Stepwise substitutions in a modelled minibinder against a Fusobacterium EIIA protein

The most distinctive feature of this site is a histidine in a loop, with an arginine and a proline just after it. In this enzyme family, a histidine carries the phosphate that is passed along during sugar uptake. The target is the ascorbate-specific PTS system EIIA component from Fusobacterium, and the binder is an 87-residue helical minibinder.

Target sequence: MLKNAVKGRVNIVENVNDWKEAITLAAKPLVEDGSVENSYIDAMIANVNKFGTYIVIAPKVAMPHSRPEDGVNKNCVSLLKVNEGVLFEGEEEKVYVFFVLGAVNSDSHIETLMELMELIEDEEKIDEIIEAGNVQEIMDLI

Starting binder sequence: SEEEERRERAREVYLRFLRLVAIALMGGRRSRGLPLVSEEEFVRVLKEQIDFMPPFVREEARREAEELLEEYREEERRRREEEERRR

Predicted complex (target, then binder):
């Protein structure tokens, strides 16, 4: 379930220097718990440089991810909210919510992925997450 | 059977995921004003997502990708026509 998957991996920061720092900070709890290697962060950044902003999958939301070979040890997901938002080059709207996703084999995390997709598509719920004042309020919303 | 139901759920989840990635590649929304990724990059990214899927999903995912490619081409045509009108 999504709530259990992100538990202990939800963070809020006021601002970041750029989208690279946002991805790095979003992935940091997953590096610390051994779910992904630092190489996974490098791969996600390289993907954006190579393919553009394909990770901005809904208004205000990005879902950075890469291949399991790039450094995923176990299925995982994190959530970073950046209160001031992050503007990707060439975008007109800021991204506030970053879900880093790591998958080694998606069979065992299908329900979590379904819940994540439903959440990302729910603009009202995303707006509530953006307005949340602390991590517990975010946890109550998911 | 339970296994058939699990496989059907998996197909639905993976196809939904693929569609979200494709929409993001098409610039998310037309109001963004961003140039499209090239067709080559669009196809490459979708292929990479499909390669991570369980084998029993891949054939249907490839068919979905073909439909998404047609949506990409239609979006590309719309943007070209809009640029020509602005000249």
């Amino acid at each position: 379930m999504l709530k259990n998957a992100v538990k202990g991996r939800v963070n809020i920061v006021e601002n970041v220097n750029d989208w690279k720092e946002a991805i790095t900070l979003a992935a940091k709890p997953l590096v610390e718990d051994g779910s992904v290697e630092n190489s996974y962060i490098d791969a996600m950044i390289a993907n954006v440089n190579k393919f553009g902003t394909y990770i901005v999958i809904a208004p205000k939301v990005a879902m950075p991810h890469s291949r399991p070979e790039d450094g995923v040890n176990k299925n995982c997901v994190s959530l970073l909210k950046v209160n001031e938002g992050v503007l990707f080059e060439g975008e007109e709207e800021k991204v506030y919510v970053f879900f880093v996703l790591g998958a080694v084999n998606s069979d065992s995390h299908i329900e979590t992925l379904m819940e994540l997709m439903e959440l990302i598509e729910d603009e009202e719920k995303i707006d509530e997450i953006i307005e949340a004042g602390n991590v517990q309020e975010i946890m109550d919303l998911i | 059977s339970e296994e058939e139901e699990r496989r059907e759920r998996a197909r639905e989840v993976y196809l939904r995921f693929l569609r979200l990635v494709a929409i993001a590649l098409m610039g998310g929304r037309r109001s963004r004003g961003l140039p499209l990724v090239s067709e080559e990059e669009f196809v490459r990214v979708l292929k990479e997502q499909i390669d991570f899927m369980p084998p029993f999903v891949r054939e249907e995912a490839r068919r979905e990708a073909e439909e998404l490619l047609e949506e990409y081409r239609e979006e590309e045509r719309r943007r070209r026509e809009e640029e020509e009108r602005r000249r």

That histidine is the target's H65, with R67 and P68 beside it. Around them lie a greasy patch (F51, Y54, I57), a helix offering I110, L113, M114 and M117, and charged residues such as K50, E91 and E121. In the starting design, binder helix 1 covers much of this: V13 meets I110, L113 and M114, F17 meets M63, H65 and M117, and R16 forms a salt bridge with E121. From binder helix 2, V45 rests against F51 and Y54, Q49 hydrogen-bonds to H65, and F52 lies on R67 and P68. The structures are all computer models, and the effects on binding are calculated from them too, not measured in a lab.

The first step is V45W, on binder helix 2. It leaves predicted binding about where it was, so the starting design remains the incumbent. V45 touches the target's F51 and Y54, while W45 keeps only F51. Binder Y14 picks up I110 elsewhere, which may offset the lost contact. A bigger aromatic ring is not automatically a bigger grip.

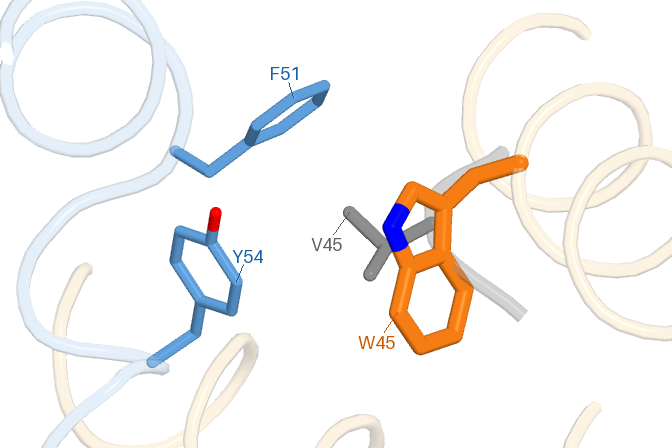
Close-up of V45W, with the old side chain in gray, the new one in orange, and target residues F51 and Y54 in blue. In every panel, a dashed line is a polar contact in that particular model; the discussion ignores those that don't recur across predictions.

Next come two substitutions together, R6F near the start of helix 1 and E41N on helix 2. The pair is a better predicted binder and becomes the incumbent. R6 has only a marginal contact with the target's D107, whereas F6 sits against I110. E41 grazes F51, and N41 makes a firmer contact there. Binder Y14 also gains L113. A greasy ring beside I110 is a sensible match, but the two changes are not separated, so neither can claim the gain.

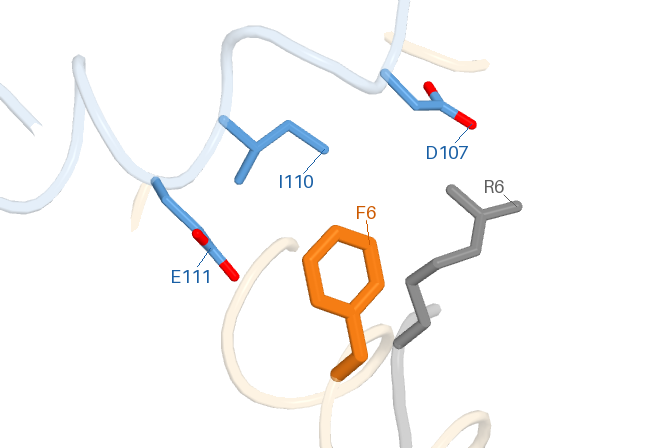
Close-up of R6F, with target residues D107, I110 and E111.

M53D changes a loop residue between helices 2 and 3. It is predicted to diminish binding, and the incumbent stays. Neither M53 nor D53 has a steady contact with the target, and the shifts elsewhere are small gains: binder F17 on H65 and E48 on F51. The contacts therefore don't explain the loss.

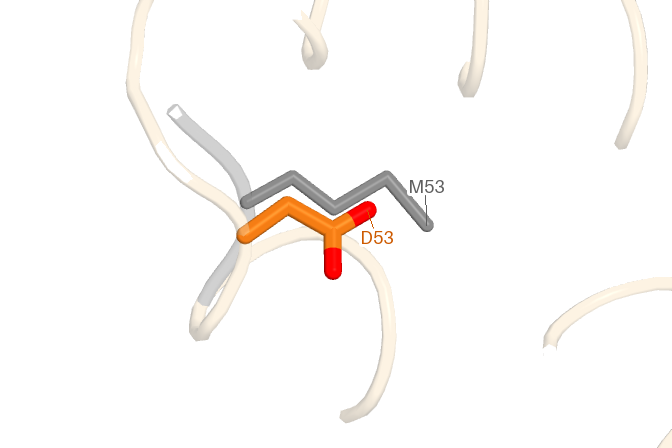
Close-up of M53D, where no target residue is close enough to be drawn.

S31Y sits toward the end of helix 1. The complex is predicted to be about as stable as before, and the incumbent is kept. S31 hydrogen-bonds to the backbone of the target's G90, and Y31 finds no steady partner. Losing that bond at so little predicted cost suggests that it contributes little.

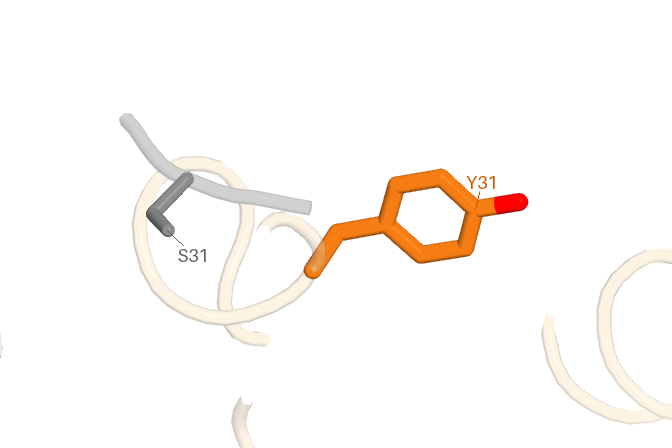
Close-up of S31Y, with the old binder laid onto the new pose and no target residue close enough to be drawn.

The next step pairs A24V on helix 1 with V45L on helix 2. Together they make a poorer predicted binder, and the incumbent stands. A24 rests on the target's Y54, but V24 only brushes T53, Y54 and V56. L45 keeps the F51 and Y54 contacts of V45. Binder V21 gains Y54, while L34 loses G90. The weaker contact at position 24 may play a part, though the pair leaves blame shared.

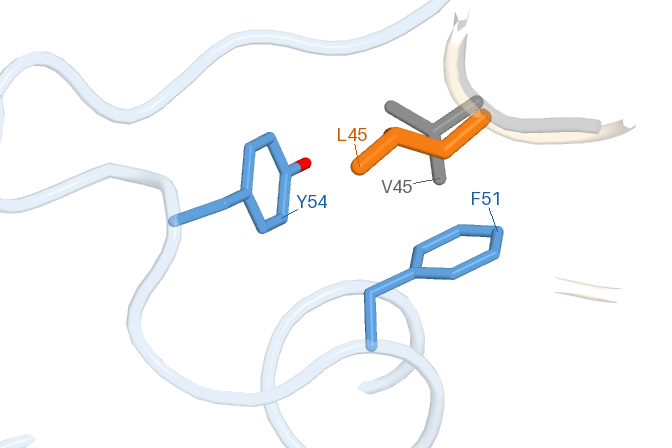
Close-up of V45L, with target residues F51 and Y54.

A10T and S31R, both on helix 1, are tried together. They are predicted to destabilize the complex, so neither is carried forward. A10 lightly touches I110, and T10 makes a fuller contact. At the other site, R31 swaps the hydrogen bond to G90's backbone for a salt bridge with the target's E91. Both positions gain on paper, yet the total falls, and the contacts alone don't say why.

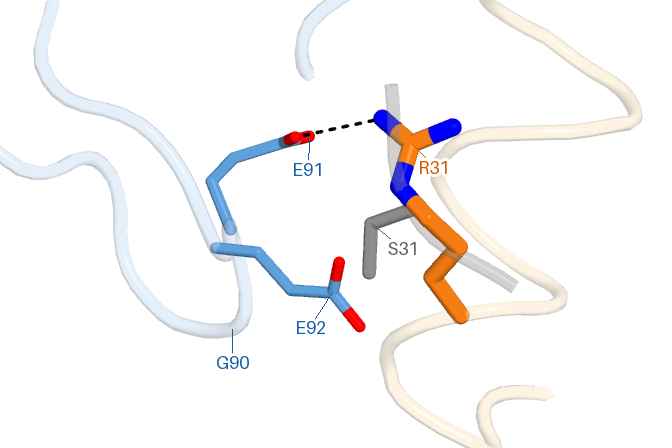
Close-up of S31R, with target residues G90, E91 and E92.

A10W puts the largest natural side chain at that same helix 1 position, this time alone. Predicted binding drops sharply, and the incumbent is unchanged. Where A10 barely reaches I110, W10 lies against S106, I110 and L113. More contact comes with a much worse result, so the likely problem is bulk: this spot seems to have little room for a large ring.

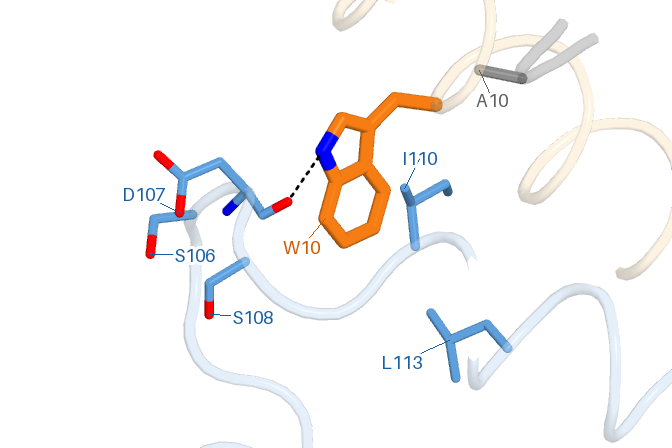
Close-up of A10W, with target residues S106, D107, S108, I110 and L113.

Y14E and L25E place two acids on helix 1. The double substitution is a poorer predicted binder, and the incumbent holds. Y14 sits on the target's I110 and L113; E14 trades them for a hydrogen bond to H109. L25 rests on Y54, which E25 hardly touches. Binder E48 gains a salt bridge with R67, but R9 loses one with E118, and A24 and L34 lose contacts too. Putting charge where greasy and aromatic surfaces meet probably costs more than the new polar contacts return, although the two sites are not tested apart.

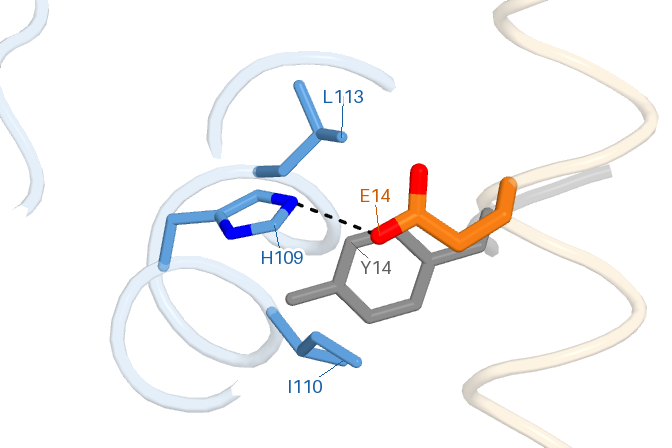
Close-up of Y14E, with target residues H109, I110 and L113.

A10L returns to position 10, accompanied by R29Q further along helix 1. This pair is predicted to weaken the complex, and the incumbent remains. L10 rests on I110 and M114, more than A10 manages, and binder V21 gains Y54. Position 29 has no steady target contact before or after. Size at position 10 is again a plausible culprit, but R29Q can't be ruled out.

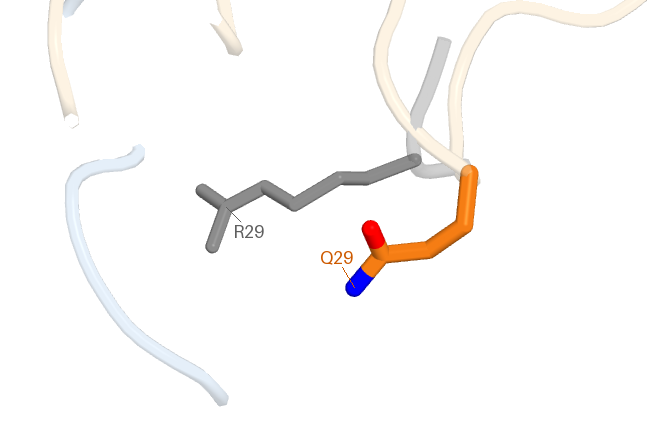
Close-up of R29Q, with the old binder laid onto the new pose and no target residue close enough to be drawn.

R16M on helix 1 is combined with E48Q on helix 2. Predicted binding diminishes, and the incumbent is retained. R16 holds a salt bridge with the target's E121; M16 touches E121 and M117 but cannot pair with the acid's charge. Q48 settles on R67, which E48 only grazes. The lost salt bridge is a reasonable suspect, with E48Q as a possible accomplice.

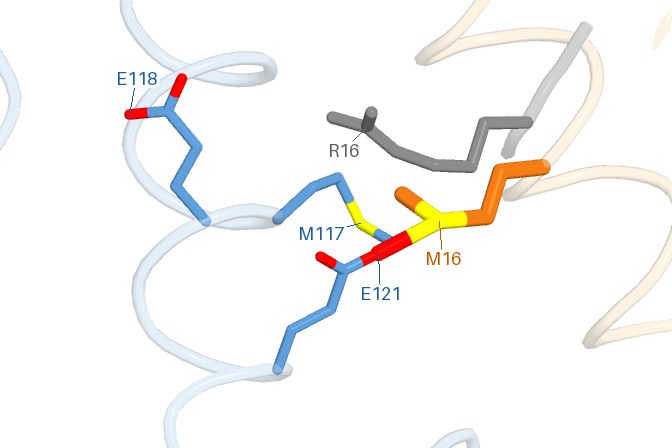
Close-up of R16M, with target residues M117, E118 and E121.

F52D, on helix 2, is made by itself. It is predicted to boost binding and becomes the new incumbent. F52 sits on P68 and A103, while D52 turns to R67 and forms a salt bridge. Binder V21 gains Y54, and R9 loses its salt bridge with E118. An acid facing an arginine is well matched in charge, which probably accounts for some of the gain.

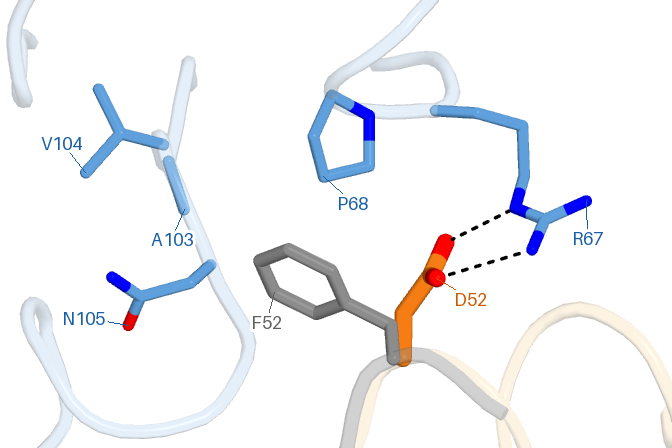
Close-up of F52D, with target residues R67, P68, A103, V104 and N105.

R44E reverses a charge on helix 2. The result is a near tie, so the incumbent keeps R44. That arginine lies close to the target's K50, like charge near like, while also resting on F51. E44 keeps F51 and forms a salt bridge with K50, and binder E48 gains R67. Since fixing the mismatch changes so little, the charge at this position appears to matter little.

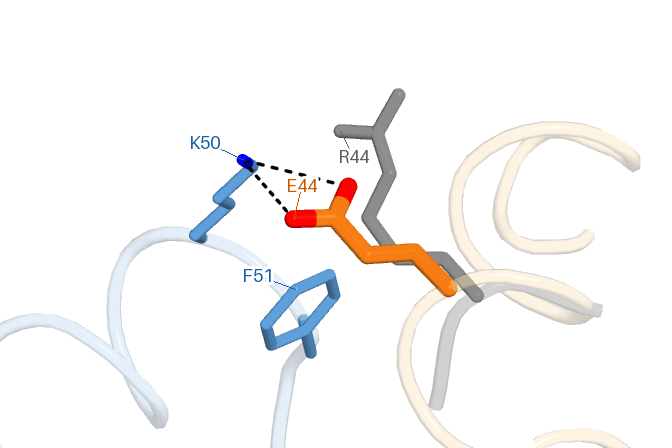
Close-up of R44E, with target residues K50 and F51.

L20A on helix 1 is joined by E60A on helix 3. The pair is a better predicted binder, and both are carried forward. L20 has only light contacts with I57, M117 and E121, whereas the smaller A20 sits properly against I57. Position 60 has no steady target contact either way, and binder Y14 loses I110. The smaller side chain may simply fit better beside I57, but E60A could also contribute.

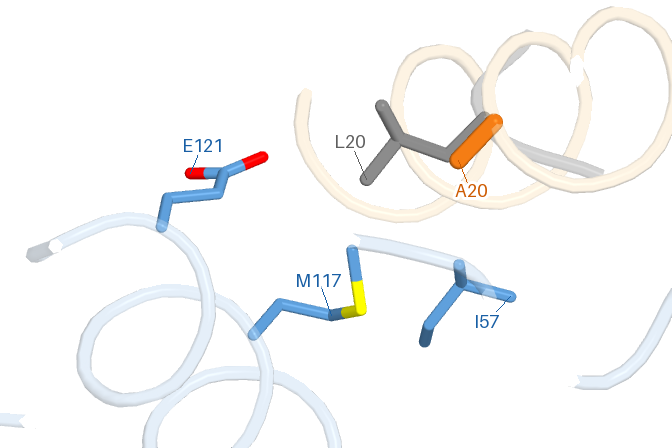
Close-up of L20A, with target residues I57, M117 and E121.

F6Y and N41W revisit two positions changed earlier. Together they are predicted to destabilize the complex badly, and the incumbent stays. F6 touches I110, E111 and M114; Y6 keeps only E111. W41 adds K50 to N41's contact with F51, and binder Y14 regains I110. Tyrosine's extra polar group may suit the greasy I110 and M114 less well, but the tryptophan may be equally to blame.

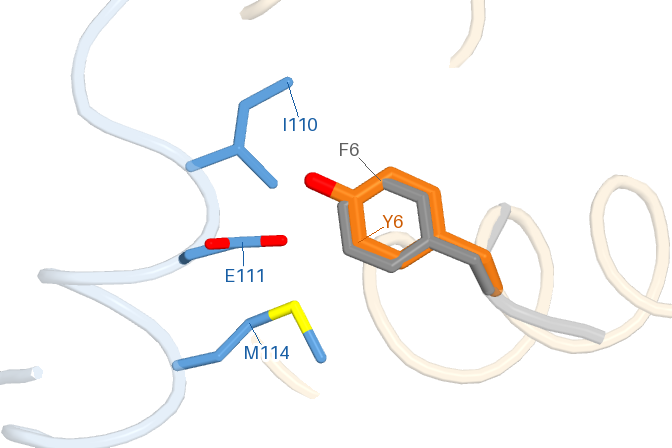
Close-up of F6Y, with target residues I110, E111 and M114.

G27N and S31K fall near the end of helix 1. They leave predicted binding essentially unchanged, and the incumbent is kept. Neither G27 nor N27 has a steady target contact. S31 has none in this incumbent, and K31 only skims G90, E91 and E93. A positive charge near acids sounds helpful, but contact this loose would be expected to add little.

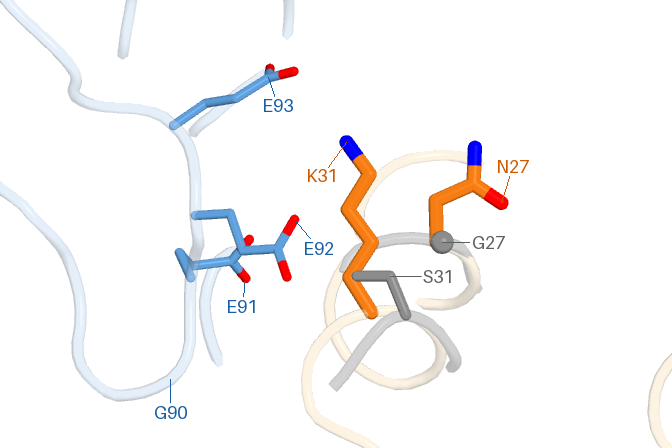
Close-up of S31K and G27N, with target residues G90, E91, E92 and E93.

R32L, at the end of helix 1, comes with P54A in the loop before helix 3. This is a poorer predicted binder, and the incumbent is not replaced. R32 has no steady contact in the incumbent, and L32 moves onto E89 and G90. P54 rests on I110; A54 gives that up for a backbone-to-backbone hydrogen bond with S106, while Y14 gains I110. A greasy leucine beside an acid is a poor match and may contribute, as may the loss of the proline.

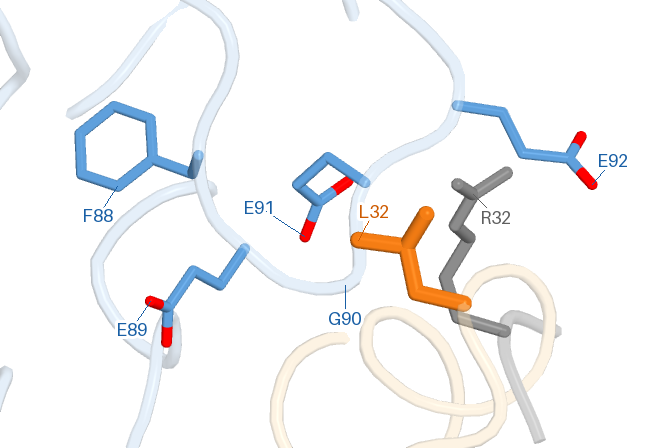
Close-up of R32L, with target residues F88, E89, G90, E91 and E92.

The best design is therefore the one carrying R6F, E41N, F52D, L20A and E60A. It is a far better predicted binder than the starting design, and its modelled interface is confident.

Final binder sequence: SEEEEFRERAREVYLRFLRAVAIALMGGRRSRGLPLVSEENFVRVLKEQIDDMPPFVREAARREAEELLEEYREEERRRREEEERRR

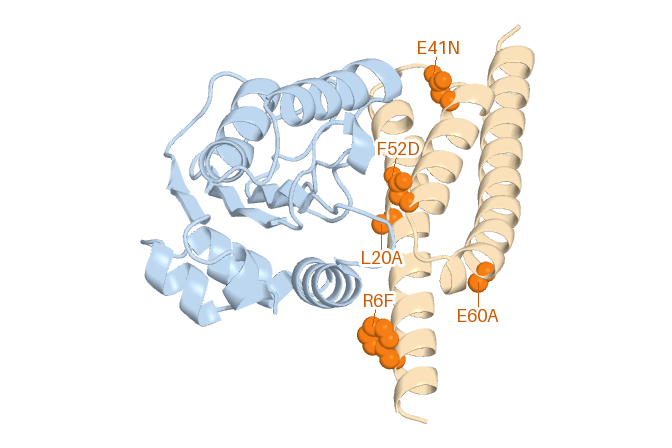
The whole final complex, with the target in pale blue, the binder in pale orange, and the side chains that differ from the start as orange spheres.

What does this target want? The predictions favor a greasy face on helix 1, with F6, V13 and Y14 along I110, L113, M114 and M117, and F17 by M63, H65 and M117. Keep position 10 small: threonine, leucine and tryptophan all do worse there, though only tryptophan is tested alone. Against Y54 and I57, modest greasy side chains (A20, V21, A24, L25, V45) serve well, and acids at 14 and 25 together do not. Charge pays where it has a clear partner: D52 for R67, the best-isolated gain, and probably R16 for E121. Q49 contributes a hydrogen bond to H65, though no substitution tests it. Positions 31 and 44 look tolerant, so they are poor places to seek large gains. Avoid aspartate at 53, even though the contacts don't show why, and be wary of leucine at 32 combined with loss of P54. Above all, don't just count contacts: A10W gains several and is still predicted to bind far worse.